# Antibody substitutions against a Listeria Knr4/Smi1-like protein

The site on this Knr4/Smi1-like domain-containing protein from Listeria posed a mixed chemical problem. Its loops placed acidic side chains beside exposed nonpolar ones, so a binder had to cover greasy surface among charges that are costly to remove from water.

Target sequence: MTEIMDKVLNELKSKYKPDTPIELNVVDGVPCNAICEYKSASTRDDLQLLEHYLGRTIPNDYKMFLNSYNGASILATYEDGMVIKSEGLEIFDVENAIDNSKNLDLESNYIAVGIFLDDYWVVSDLDKNCICICEYGEMTELNIRFEQFVDKFMKTSRHAFWQD

Starting antibody Fv: VH: EVQLVESGGGLVKPGGSLRLSCAASGFTFSFSKFHWVRQTPEKRLEWVATIDKLGEETYFPDSVKGRFTISRDNAKNSLYLQMNSLRAEDTAVYYCAREIRLSSNPDQVRMYVWGQGTTVTVSS VL: DIVMTQTPLSLSVTPGQPASISCKSSQRLPYSGGSDSLNWYLQKPGQSPQLLIYYVSNRASGVPDRFSGSGSGTDFTLKISRVEAEDVGVYYCMQNLQYPLTFGGGTKVEIK

Modelled complex:
């Protein structure tokens, strides 16, 4: 089920072009400028490294993202010529996904796929195929897939919807 | 335009209390940590309080610990400093300041943006 | 507490001439990621402080390239290659490493 990921990737490519600031008009917040940055597509070796580390295959939607971008910064605040990295969603490249998963001491059914605001670790539960938010060592299950999480983050202009 | 505007300063007697406010606009308030920094009449800068994004962790120097409280209301884009048991040495211009993390290494910048300042005078 | 010592206390500079301000910390300021945790701020007359340099040598947005920071260990320097009238004010260093956050005593730069 990757229909949402196709839409996400098309939107990133067309609407959120790299290094081009765009104004976010949030429902209840202050308008701000945001910018995206994308790394090159994963190589075959990158994906093999990740699946070897996990001892299993990764979900198709996450694989599709990595096949397009081996890491990205999505909607980081762009203010006075500066990019405020923590205010965007960072999707890790393969090496950082592995390193951060080790540093969080995650069990093998989890992989850290990103971070927001330095405090919200975006973690994939590979058994349930859903996203959890890890915050100070506590897991909150969201019952949505990686593609749904990214789509919702973009549609809500960076609202921390998991706290609703 | 990013703005931080302090208010609530004034003249107060020793032992009194005062509450400062900092109104934020032009950025997403809930995404930042904030600090209070004061500037004494001698033009020294002194850090006096820090609050995290959720208002759950706060930090103070020994000079104000137990007397000052920092809080925030993310729904109102506002930061507060409650000052109790004020002393003459608390006389200063009080600034609120925003902390950010940048996309490049190095990552965190404390006191990235400063407000306009509000003057507190503690005198009998 | 980390003590930050600035010298000189004041500088009087002929326009177009260089200026140099020293900041010394009572201990090293290493931060994760390799950069020393030392910022510089400028307070122009009648204004609040503004960020000038972060992590020793990185200029904040809009800061002219005549400003440069350097140093390591406990010794840090801010240089202005050609002082202009708009550079007048008080310069502060700050250690960004640990609580309590501490500032240098300031260096007043004047034109003359």
């Amino acid at each position: 089920m990757t229909e949402i990921m196709d839409k996400v990737l098309n939107e990133l490519k067309s609407k959120y072009k790299p290094d081009t600031p765009i104004e976010l008009n949030v429902v209840d917040g202050v308008p701000c400028n945001a910018i995206c940055e994308y790394k090159s597509a994963s190589t075959r070796d990158d994906l093999q490294l990740l699946e070897h580390y996990l001892g299993r295959t990764i979900p198709n939607d996450y694989k599709m993202f990595l096949n397009s971008y081996n890491g990205a910064s999505i909607l980081a605040t762009y203010e006075d010529g500066m990019v405020i990295k923590s205010e965007g969603l960072e999707i890790f490249d393969v090496e950082n996904a592995i390193d951060n998963s080790k540093n969080l001491d995650l069990e093998s059914n989890y992989i850290a796929v990103g971070i927001f605001l330095d405090d919200y670790w975006v973690v994939s539960d590979l058994d349930k195929n859903c996203i959890c938010i890890c915050e100070y060592g506590e897991m909150t299950e969201l019952n949505i897939r990686f593609e749904q999480f990214v789509d919702k983050f973009m549609k809500t202009s960076r609202h921390a919807f998991w706290q609703d | 335009e990013v703005q931080l505007v302090e208010s609530g300063g004034g003249l107060v007697k020793p032992g009194g209390s005062l509450r400062l406010s900092c109104a934020a606009s032009g950025f997403t308030f809930s995404f930042s940590k904030f600090h209070w920094v004061r500037q004494t009449p001698e033009k020294r800068l002194e850090w006096v309080a820090t609050i995290d994004k959720l208002g759950e962790e706060t930090y103070f120097p020994d000079s104000v610990k137990g007397r000052f409280t920092i809080s925030r209301d993310n729904a109102k884009n506002s930061l507060y400093l409650q000052m109790n048991s004020l002393r003459a040495e608390d006389t200063a211009v009080y600034y609120c300041a925003r902390e950010i993390r940048l996309s490049s290494n190095p990552d965190q910048v404390r006191m990235y943006v400063w407000g306009q300042g509000t003057t507190v005078t503690v005198s009998s | 507490d980390i003590v930050m010592t600035q010298t000189p206390l004041s500088l009087s500079v002929t326009p177009g001439q260089p200026a140099s301000i020293s900041c010394k910390s009572s201990q090293r300021l290493p931060y994760s990621g390799g950069s020393d945790s030392l910022n510089w701020y400028l307070q122009k007359p009648g204004q609040s402080p503004q960020l000038l340099i972060y992590y020793v040598s990185n200029r904040a947005s809009g800061v002219p390239d005549r400003f440069s920071g350097s140093g390591s260990g406990t010794d840090f320097t801010l240089k202005i290659s050609r002082v202009e009238a708009e550079d007048v004010g008080v310069y502060y260093c700050m250690q960004n490493l640990q609580y309590p956050l501490t500032f240098g005593g300031g260096t007043k730069v004047e034109i003359k």

Binder residues are marked HC (heavy chain) or LC (light chain), and unmarked residues belong to the target. Numbering is sequential along each chain. All structures and outcomes came from computational prediction, and none was measured in an assay.

## HC S32R/K53N

The predicted outcome of HC S32R/K53N was a loss of binding relative to the start. HC S32 in CDR-H1 had only grazed E87, whereas HC K53 in CDR-H2 had lain against L117, hydrogen-bonded to its backbone and formed a salt bridge with D119. The variant could not be placed reliably, so lost charge and added bulk both remained possible causes.

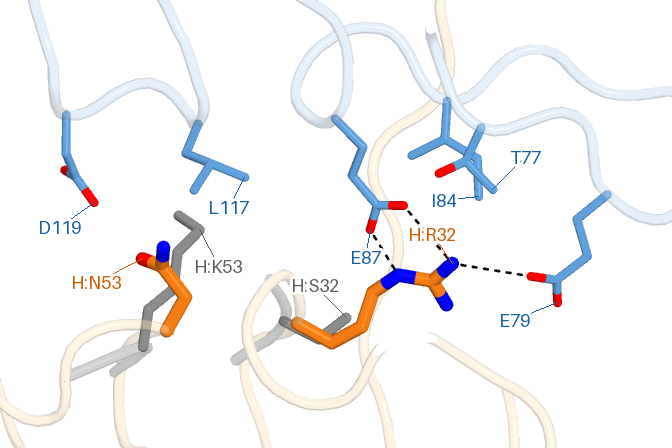
HC S32R/K53N near target E87, L117 and D119, with old side chains gray, new ones orange and target residues blue. Only one of the repeated predictions is pictured each time, with dashes for its possible hydrogen bonds; a bond that most other predictions lack is treated as absent in the text.

## HC R98K/L102H

With HC R98K/L102H, the antibody was predicted to bind less readily than the current lead, still the starting design. In CDR-H3, HC R98 had paired with both E79 and E87, and HC L102 had rested on M82. No dependable pose emerged. Lysine may have spanned the acids less well than arginine, or histidine may have been too polar beside methionine.

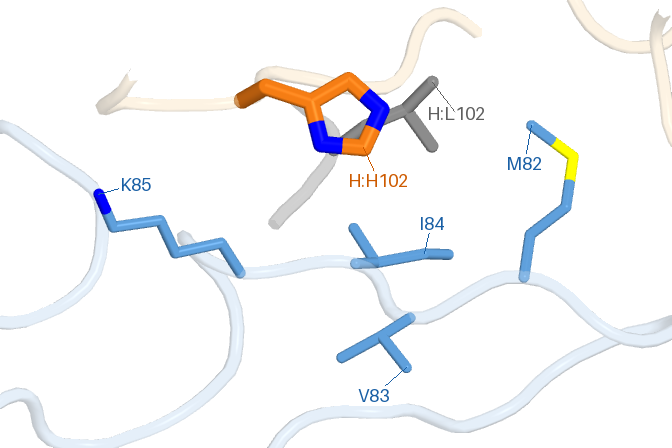
HC L102H, laid onto the earlier design's pose, near target M82 and I84.

## HC R98L/R101F

The HC R98L/R101F variant looked like a worse binder than the current lead in the prediction. HC R101, also in CDR-H3, had made a salt bridge with D118, contact with S86 and a backbone hydrogen bond with K85. The new arrangement was uncertain, but neither nonpolar replacement could offer a charge to E79, E87 or D118.

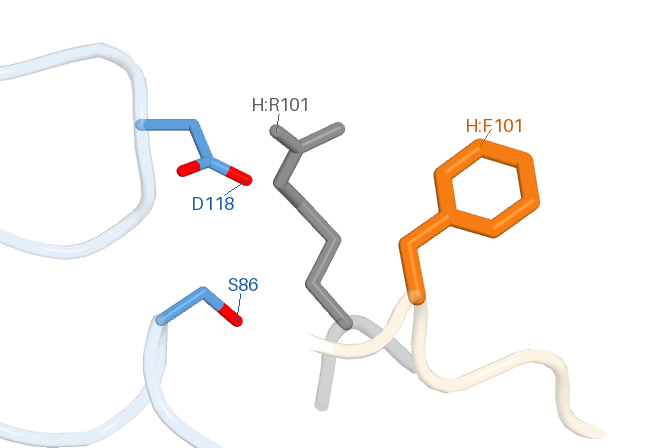
HC R101F, overlaid on the earlier pose, beside target S86 and D118.

## HC R98G/R101K

The computed result of HC R98G/R101K was weaker binding, with no trustworthy pose. Lysine kept a positive charge at HC 101, while glycine removed the side chain that had reached E79 and E87. That loss, or a more flexible CDR-H3 base, could have accounted for the decline.

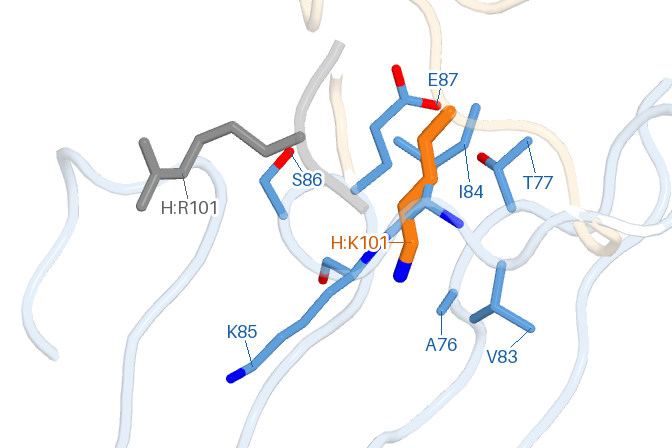
HC R101K, placed on the earlier pose, near target K85, S86 and E87.

## HC R101Y/S103T

Carrying HC R101Y/S103T, the antibody was expected to bind about as before. Tyrosine gave up the D118 salt bridge but still lay against S86 and D118, and its backbone hydrogen bond went to S86 instead of K85. HC 103 brushed K85 as either serine or threonine.

The charge at HC 101 thus seemed dispensable here, pointing to HC R98 as the likelier source of the losses when both arginines changed. The start remained the current lead.

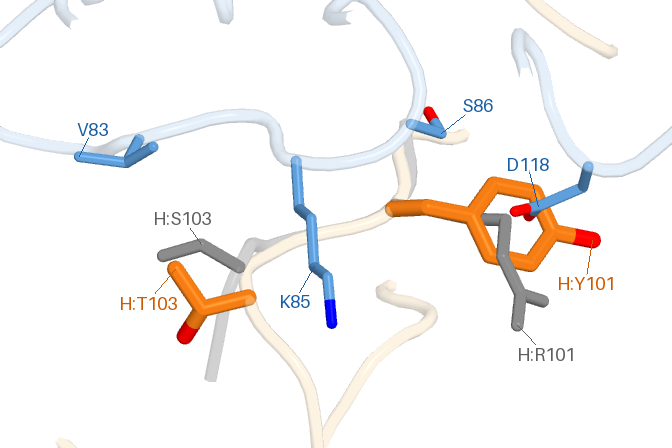
HC R101Y/S103T with target K85, S86 and D118.

## HC S32R/L102W

The HC S32R/L102W variant was modelled as a poorer binder than the current lead. Large side chains replaced a serine at the edge of E87 and a leucine against M82. Crowding was plausible, but without a reliable structure neither substitution could be singled out.

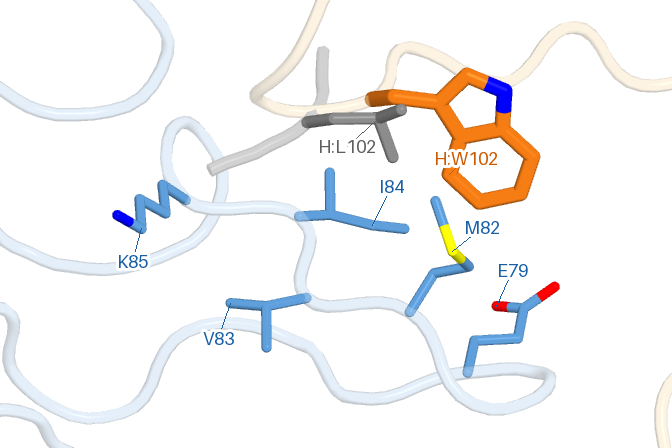
HC L102W near target E79, M82 and I84.

## HC R98E/R101Q

HC R98E/R101Q led to a predicted loss of binding. Glutamine removed the charge that had paired with D118, and glutamate put an acid where arginine had joined E79 and E87. The pose was unresolved, though repulsion was a reasonable inference. Every variant lacking HC R98 had fared worse, always with a second substitution present.

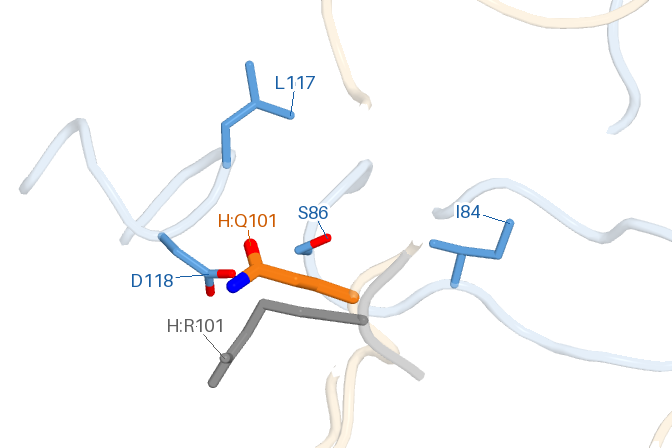
HC R101Q, superposed on the earlier pose, near target S86, L117 and D118.

## HC F31Y

With HC F31Y, the antibody was predicted to bind more readily, and this variant became the current lead. The CDR-H1 phenylalanine had touched E87, F116, L117 and R158, while tyrosine kept only E87 and L117. A hydroxyl may have suited these partly polar surroundings, but the contacts did not explain the gain.

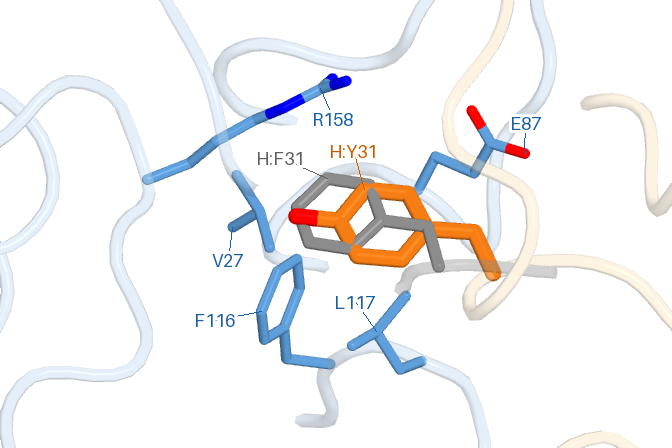
HC F31Y among target E87, F116, L117 and R158.

## HC Y31W

The HC Y31W variant looked neither better nor worse than the current lead in predicted binding. Tryptophan retained E87 and L117 and regained F116 and R158. Like tyrosine, it offered an aromatic ring with a hydrogen-bond donor, which perhaps mattered more than touching extra residues. HC Y31 was kept.

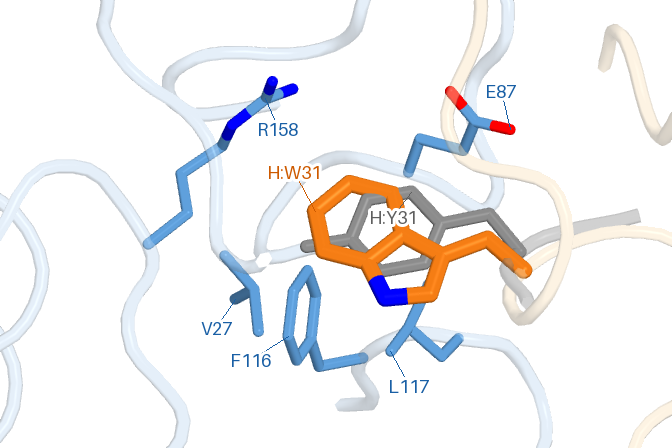
HC Y31W among target E87, F116, L117 and R158.

## HC F27Y

The outcome of HC F27Y was a large loss of computed binding. HC F27 in CDR-H1 had made only glancing contact with V30 and E79, too little to explain the drop, and the variant had no convincing pose. This position often tucks into the antibody to support the loop, so the hydroxyl may have disturbed its shape.

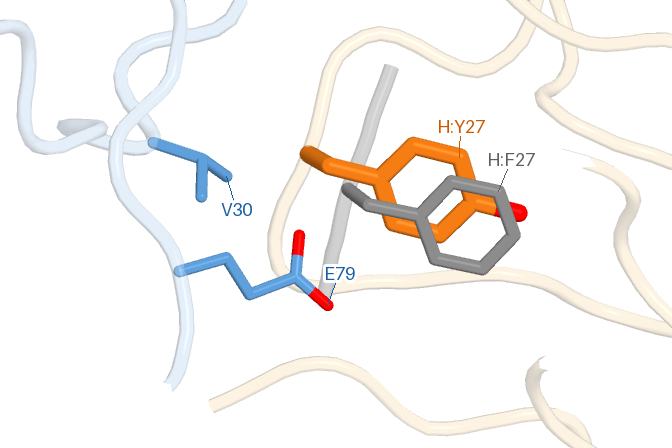
HC F27Y near target V30 and E79.

## LC Y54I

With LC Y54I, the antibody was predicted to bind much as before. The framework tyrosine had leaned on M82, whereas isoleucine made no lasting target contact. Elsewhere, HC Y31 gained a hydrogen bond to the R158 backbone, HC K53 settled against L117, and HC V2 left E79. These shifts may have cancelled out, and the substitution was not retained.

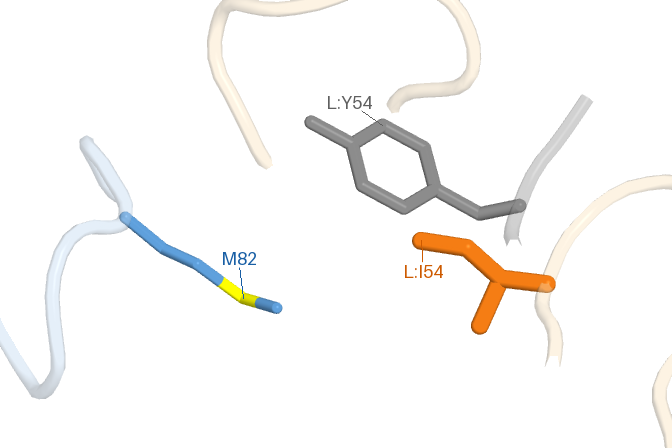
LC Y54I beside target M82.

## HC L54R/V109H

The HC L54R/V109H variant looked like a far better binder in the model and replaced the current lead. In CDR-H2, leucine had merely skimmed Y136, while arginine formed a salt bridge with E135. HC 109 in CDR-H3 had no persistent target contact in either form. New hydrogen bonds joined HC D52 to Y136 and HC S104 to K85, and HC K53 gained packing against L117.

The new charge pair was the most direct explanation, although an indirect contribution from histidine could not be excluded.

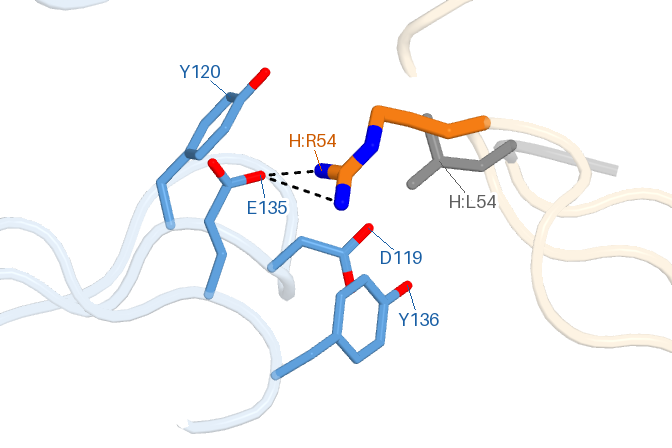
HC L54R with target Y120, E135 and Y136.

## HC K53R/LC Y31N

The predicted outcome of HC K53R/LC Y31N was a gain in binding, and both substitutions were carried forward. Arginine preserved the L117 contacts and made the D119 salt bridge, which lysine had formed at the start but lacked in the preceding lead. LC 31 in CDR-L1 held no stable target contact before or after. HC R54 added a hydrogen bond to Y120, and M82 gained contact with HC I100 while losing LC S61. Neither substitution could be credited alone.

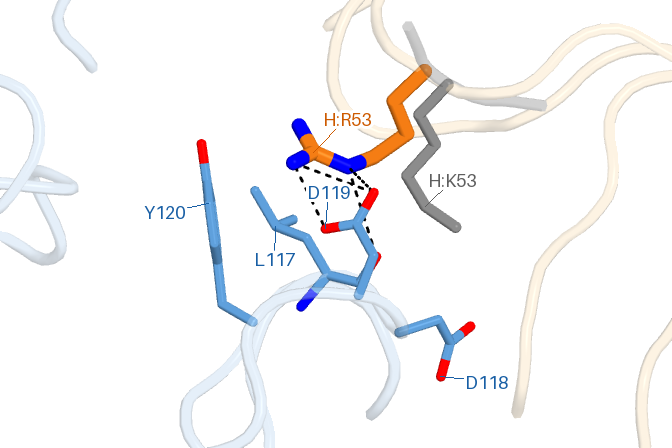
HC K53R with target L117, D119 and Y120.

## HC R53K/LC P30L

With HC R53K/LC P30L, the antibody was expected to bind less readily, so the current lead stood. Lysine matched arginine's contacts, including the D119 salt bridge, and neither residue at LC 30 engaged the target steadily. However, HC I100 lost M82 and HC P106 lost N100. Either substitution might have shifted CDR-H3 indirectly, since the local contacts did not explain the decline.

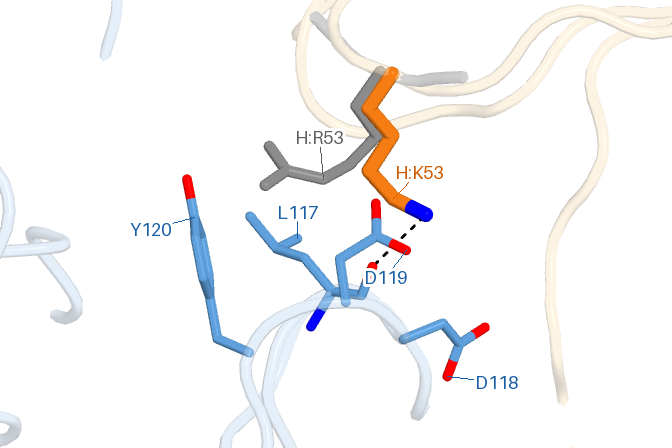
HC R53K with target L117, D119 and Y120.

## The final design

The best design overall carried HC F31Y/K53R/L54R/V109H and LC Y31N. It was predicted to bind far better than the start, with a confidently modelled interface.

Final sequence: VH: EVQLVESGGGLVKPGGSLRLSCAASGFTFSYSKFHWVRQTPEKRLEWVATIDRRGEETYFPDSVKGRFTISRDNAKNSLYLQMNSLRAEDTAVYYCAREIRLSSNPDQHRMYVWGQGTTVTVSS VL: DIVMTQTPLSLSVTPGQPASISCKSSQRLPNSGGSDSLNWYLQKPGQSPQLLIYYVSNRASGVPDRFSGSGSGTDFTLKISRVEAEDVGVYYCMQNLQYPLTFGGGTKVEIK

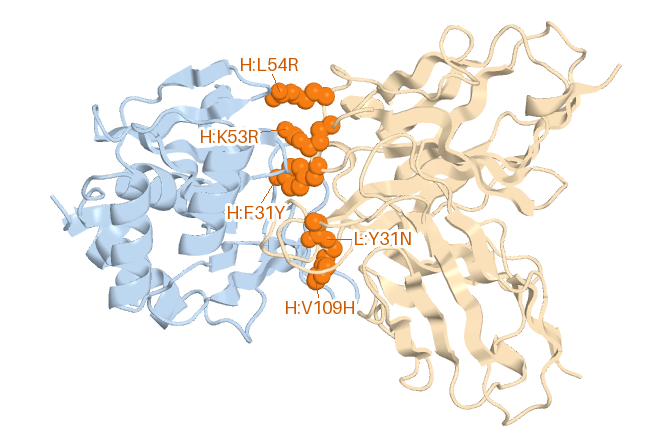
The whole final complex, with the target pale blue, the binder pale orange and side chains that differ from the start as orange spheres.

## What the predictions favored

The predictions favored positive side chains facing the target's acids: HC R98 at E79 and E87, HC R54 at E135, and HC R53 at D119, although none was tested alone. HC R101 and HC R110 both met D118 in the final model, but tyrosine had been tolerated at HC 101, where backbone pairing with the target loop persisted.

Between these charges, the favored design placed aliphatic HC I100 and HC L102 against M82 and I84, and HC P106 against F92, N100, I115 and W121. At HC 31, beside E87 and L117, an aromatic with a polar group was preferred over phenylalanine.

The clearest thing to avoid was tyrosine in place of HC F27. Paired substitutions argued more tentatively against replacing HC R98, even with lysine, and against arginine at HC 32, asparagine at HC 53, leucine at LC 30, and histidine or tryptophan at HC 102.